# Side-chain replacements in a nanobody modelled against a GrpB-like protein

The target is a GrpB-like predicted nucleotidyltransferase (UPF0157 family) from Rhizobium esperanzae, possibly one domain of the full protein. The site combines its N-terminal segment with nearby loops, strands and a helical stretch.

Target sequence: MDSVFRIVSHDCDEFRRERERLFIEVRNVTPVGLLLEVGSTAVPGLIGKEDIDFALIVPADQFVVARADLDKSFQRDGQQLSNFQYQGYVLPSKFDAAVQLTIRGSKFDTFQNFVSKMRRSPSLRRAYNKLKLEWDGKPMDEYRVAKRKFIEDVL

Starting nanobody: DVQLQESGGGSVQAGGSLTLSCTASGLYIYYYIMGWYRQAPGKERELIATITNSGSIKYKDSVQGRFIITRDNTGDNTKSTVTLQMNRLKPEDTAVYYCNTYRQRTGDQTWGQGTRVTVSS

Numbering is sequential along each chain and follows no antibody scheme. No experiments stand behind these structures or outcomes; all are predictions. Each variant is built on and compared with the reference, the best design so far.

## 1. Binder positions 33 and 102

With leucine in place of Ile33 (CDR1) and tryptophan in place of Tyr102 (CDR3), binding is likely looser than in the starting design. Ile33 lies against target Arg6, and Tyr102 against target Ser3 and Met140. The variant has no reliable pose, and the two effects cannot be separated.

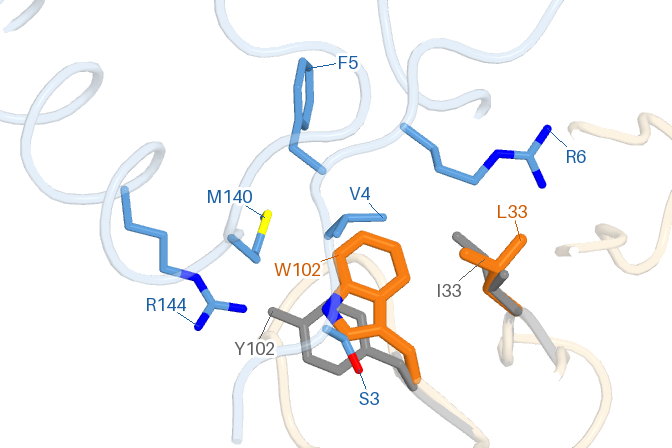
Leu33 and Trp102 overlaid on the earlier pose near target Ser3, Arg6 and Met140, with old side chains gray, new ones orange and target residues blue. Each close-up shows one of several predicted models, with close polar atoms joined by dashes; only those that persist from model to model count as bonds in the text.

## 2. Binder positions 27 and 28

Asparagine in place of Leu27 and phenylalanine in place of Tyr28, both in CDR1, are predicted to hurt binding. Leu27 only grazes target Gln75, whereas Tyr28 hydrogen-bonds to it and contacts target Val90. Losing the hydroxyl may matter, although the variant's placement is uncertain.

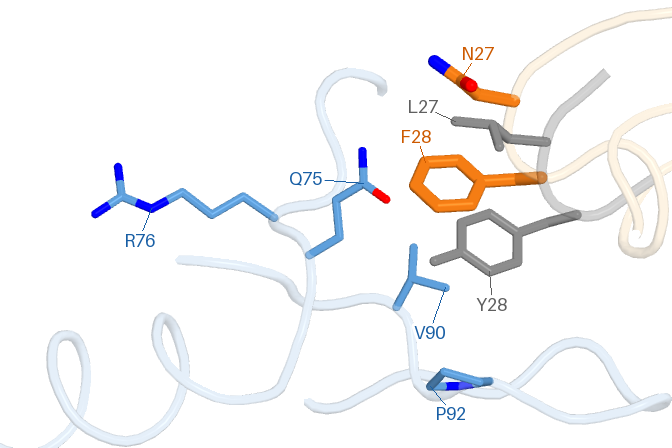
Asn27 and Phe28 near target Gln75 and Val90.

## 3. Binder positions 58 and 105

The variant with histidine in place of Lys58 (CDR2) and phenylalanine in place of Arg105 (CDR3) is predicted to perform far worse than the reference. Lys58 forms a salt bridge with target Asp136, and Arg105 with target Asp53 and Asp96. No dependable pose emerges, plausibly because these acids lose their positive partners.

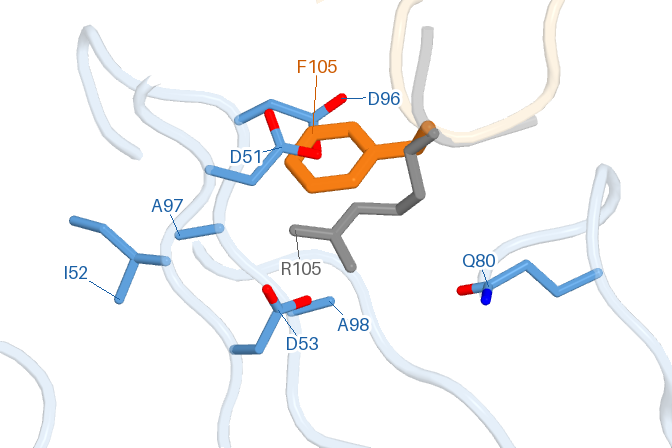
Phe105 overlaid on the earlier pose near target Asp51, Asp53 and Asp96.

## 4. Binder positions 28 and 56

With aspartate in place of Tyr28 and asparagine in place of Ser56 (CDR2), binding is likely looser. Aspartate lacks the ring that covers target Val90, and asparagine may disturb serine's hydrogen bonding to target Arg6. Without a settled pose, both explanations remain tentative.

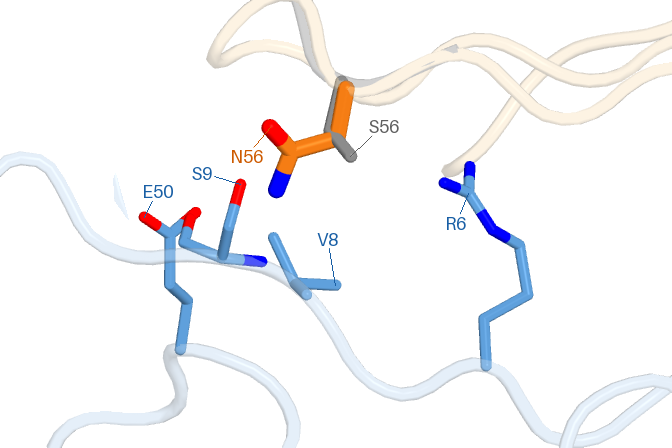
Asn56 overlaid on the earlier pose near target Arg6 and Val8.

## 5. Binder position 30

Phenylalanine in place of Tyr30 (CDR1) is predicted to hurt binding. The tyrosine only brushes target Ser93 and Lys94, and the variant cannot be placed reliably, so the contacts leave the result unexplained.

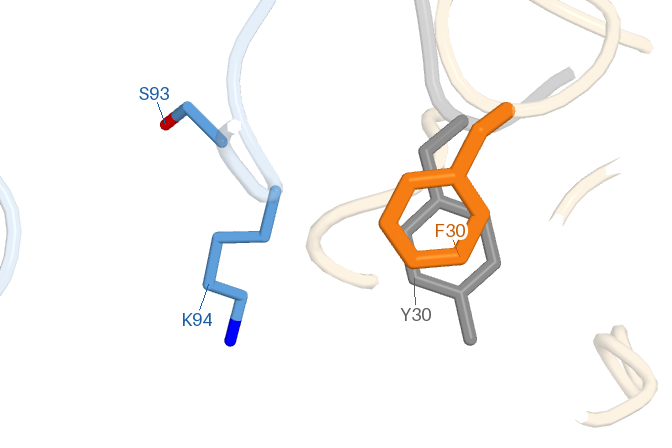
Phe30 near target Ser93 and Lys94.

## 6. Binder positions 28 and 103

The variant with threonine in place of Tyr28 and glutamine in place of Arg103 (CDR3) is predicted to perform far worse. Arg103 forms salt bridges with target Asp77 and Asp96, which neutral glutamine cannot reproduce. The Tyr28 ring also disappears, so either replacement may underlie the uncertain pose.

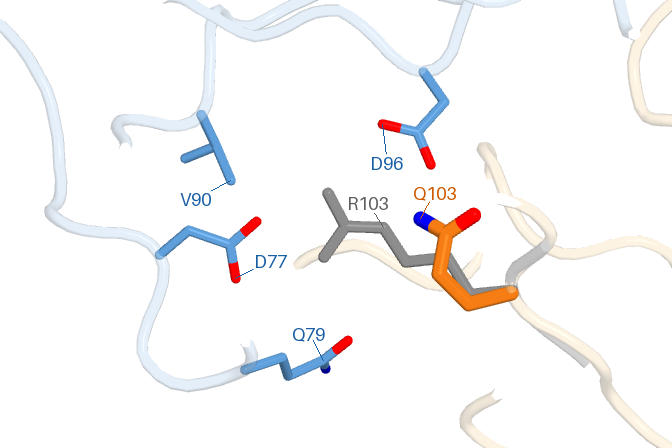
Gln103 overlaid on the earlier pose near target Asp77, Gln79 and Asp96.

## 7. Binder position 105

With glutamine in place of Arg105, binding is likely much looser. Besides its salt bridges, the arginine hydrogen-bonds to the target backbone at Ile52 and Asp96. This replacement alone leaves no reliable pose, suggesting that the acidic pocket needs charge and reach as well as polarity.

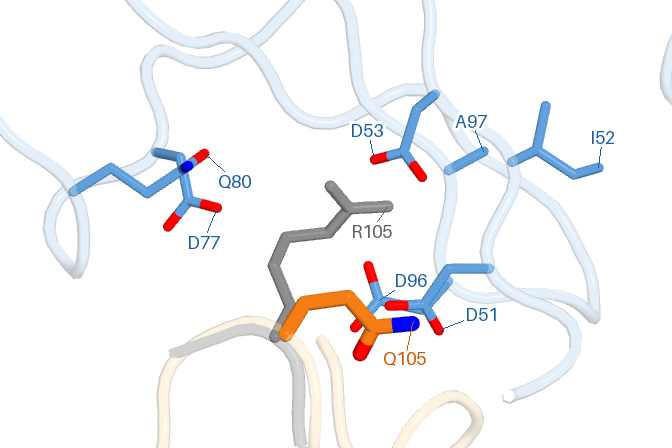
Gln105 overlaid on the earlier pose near target Asp51, Asp53 and Asp96.

## 8. Binder positions 107 and 108

Asparagine in place of Gly107 and tyrosine in place of Asp108, both in CDR3, are predicted to help binding. Where glycine scarcely reaches target Arg144, asparagine rests against it and hydrogen-bonds to target Asp141. Tyr108 keeps the contact with target Gln79, and binder Asn77 gains a hydrogen bond to the backbone of target Ser93. The added contacts and the removal of negative charge near an acidic site may both contribute. This variant becomes the reference.

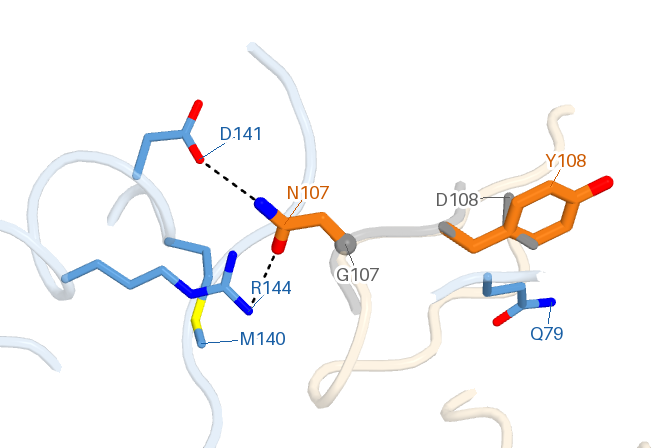
Asn107 and Tyr108 with target Gln79, Asp141 and Arg144.

## 9. Binder position 28

The variant with phenylalanine in place of Tyr28 is predicted to perform worse than the new reference. The ring still meets target Val90 and Pro92 and now lies against target Gln75, but the hydrogen bond to Gln75 is lost. The hydroxyl therefore appears useful.

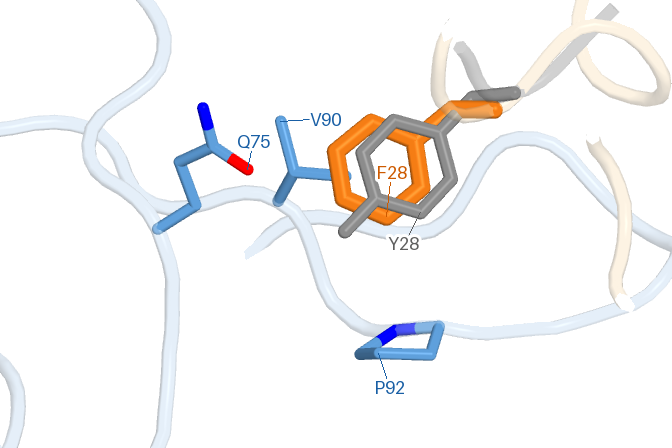
Phe28 with target Gln75, Val90 and Pro92.

## 10. Binder position 102

With leucine in place of Tyr102, binding is likely much tighter. Leucine retains the contacts with target Ser3 and Met140. Elsewhere, binder Tyr37 meets target Ser3, binder Gln104 meets target Phe5, and binder Gln109 hydrogen-bonds to target Asp2. The smaller nonpolar side chain may let the target's N-terminal segment settle closer. Leu102 is carried forward.

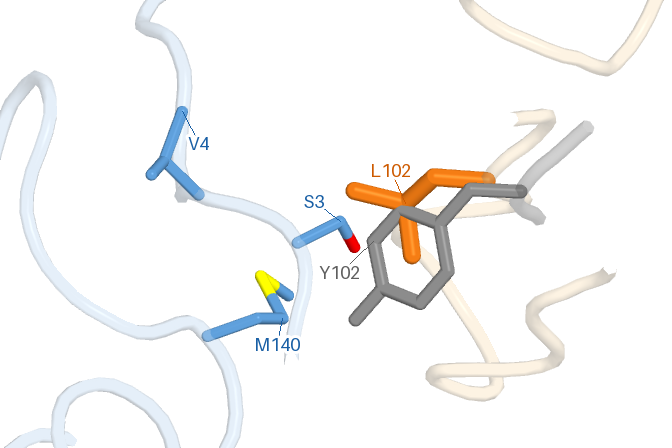
Leu102 with target Ser3, Val4 and Met140.

## 11. Binder positions 100 and 103

Tyrosine in place of both Asn100 and Arg103, in CDR3, is predicted to hurt binding greatly. Asn100 makes only marginal contact with target Ser3, while Arg103 pairs with target Asp77 and Asp96. The pose is unresolved; lost charge is a plausible cause, as is added bulk at position 100.

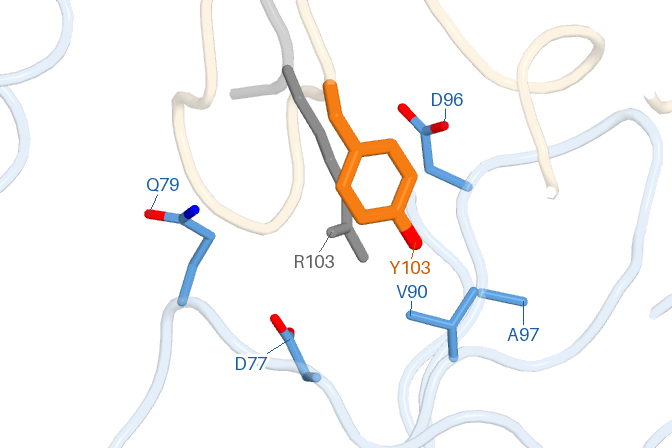
Tyr103 near target Asp77, Gln79 and Asp96.

## 12. Binder positions 30 and 53

The variant with glycine in place of Tyr30 and tyrosine in place of Asn53 (CDR2) is predicted to perform far worse. Both original residues engage target Lys94, Tyr30 by packing and Asn53 through a hydrogen bond to its backbone. Glycine hardly reaches it, and Tyr53 finds no lasting partner. Contacts also shift along the target's N-terminal segment, so the loss may extend beyond Lys94.

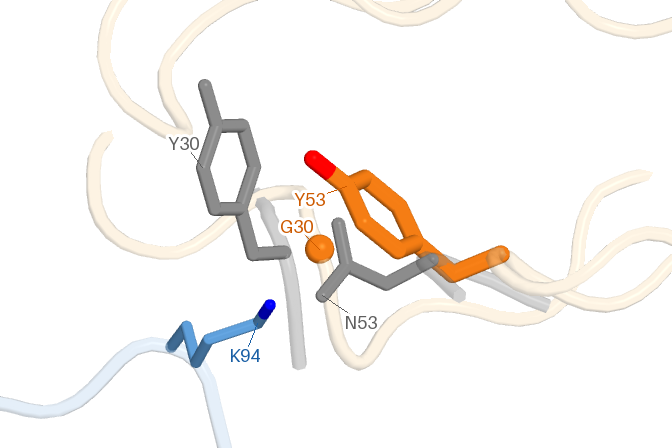
Gly30 and Tyr53 with target Lys94.

## 13. Binder position 102

With arginine in place of Leu102, binding is likely much looser, and no dependable pose emerges. A long, charged side chain probably fits poorly in the space leucine fills between target Ser3 and Met140.

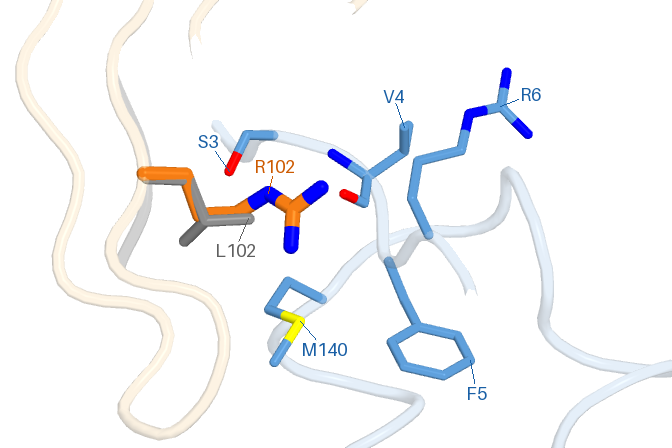
Arg102 overlaid on the earlier pose near target Ser3 and Met140.

## 14. Binder positions 58 and 103

Glutamine in place of Lys58 and tyrosine in place of Arg103 are predicted to hurt binding greatly. They remove the positive partners of target Asp136, Asp77 and Asp96, and the variant's placement is uncertain. Every variant lacking Arg103 fares far worse, although each carries a second replacement.

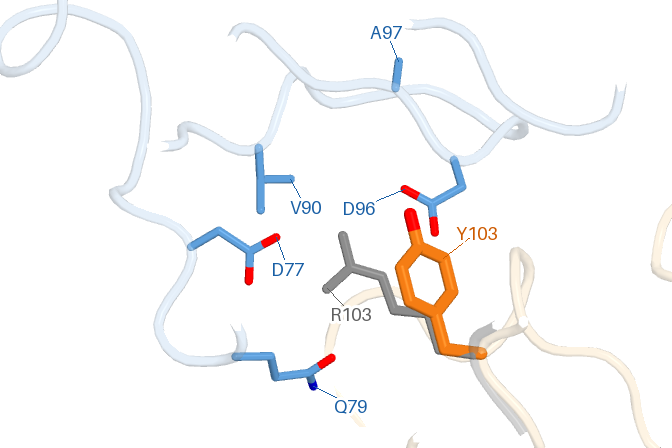
Tyr103 overlaid on the earlier pose near target Asp77 and Asp96.

## 15. Binder positions 27 and 31

The variant with alanine in place of Leu27 and threonine in place of Tyr31, both in CDR1, is predicted to perform better. Alanine gives up a marginal contact with target Gln75. Threonine stays against target Phe95 and Asp96 but loses tyrosine's contact with target Val90 and its hydrogen bond to the target Leu91 backbone. These losses do not explain the gain, which may reflect reseating: binder Ser56 regains hydrogen bonds to target Arg6, and binder Lys58 meets target Gly137. Both replacements are carried forward.

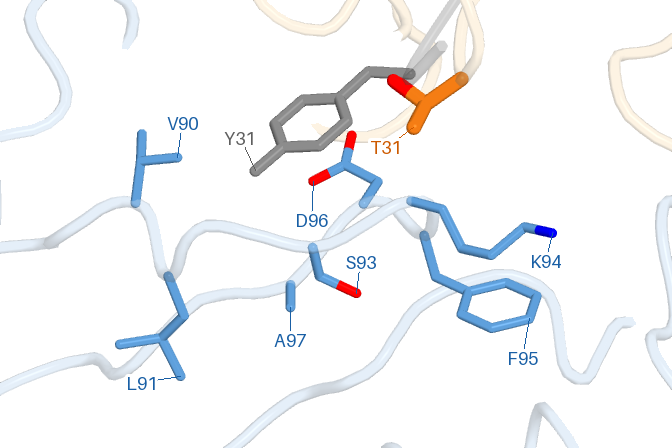
Thr31 near target Val90, Phe95 and Asp96.

## 16. Binder position 33

With leucine in place of Ile33, binding is likely much looser. Leucine lies against target Arg6, which isoleucine now only grazes. However, binder Gln104 loses contact with target Phe5, and binder Gln109 loses hydrogen bonds to target Asp2 and Ser3. The different branching may displace the target's N-terminal segment.

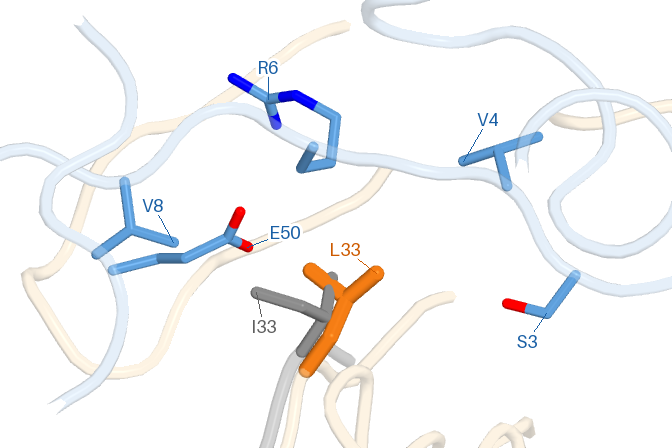
Leu33 near target Arg6, Val8 and Glu50.

## 17. Binder positions 31 and 104

Tyrosine in place of Thr31 and glutamate in place of Gln104 (CDR3) are predicted to hurt binding greatly. Tyr31 recovers its earlier contacts. Glutamate loses glutamine's hydrogen bonds to target Glu50 and the target Arg6 backbone, and puts a negative charge near target Asp51. Repulsion is a plausible cause, although the replacements are not tested separately.

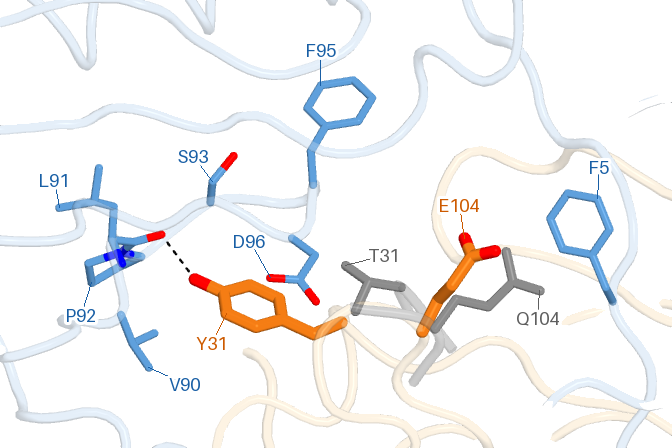
Tyr31 and Glu104 with target Phe5, Val90, Phe95 and Asp96.

## Final design and target preferences

Variant 15 is the best overall, with a confidently modelled interface and much better predicted binding than the start. It carries Ala27, Thr31, Leu102, Asn107 and Tyr108.

Final sequence: DVQLQESGGGSVQAGGSLTLSCTASGAYIYTYIMGWYRQAPGKERELIATITNSGSIKYKDSVQGRFIITRDNTGDNTKSTVTLQMNRLKPEDTAVYYCNTLRQRTNYQTWGQGTRVTVSS

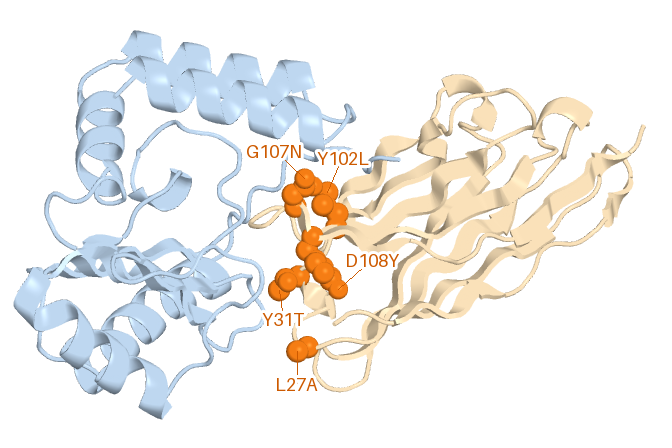
The final complex, with the target pale blue, the binder pale orange and side chains differing from the start as orange spheres.

The predictions favor positive CDR3 side chains facing the target's acids: Arg105 at Asp51, Asp53 and Asp96 and, less directly tested, Arg103 at Asp77 and Asp96. Binder position 104 appears to suit a neutral hydrogen-bond donor, and position 102 a compact nonpolar residue beside target Ser3 and Met140. Binder Asn107 with Tyr108, and Ala27 with Thr31, are supported only as pairs.

Tyrosine is preferred to phenylalanine at binder positions 28 and 30, and isoleucine to leucine at 33. The predictions disfavor neutralizing the two arginines, adding negative charge near target Asp51, placing a large or charged residue at binder position 102, and disturbing contacts along the target's N-terminal segment.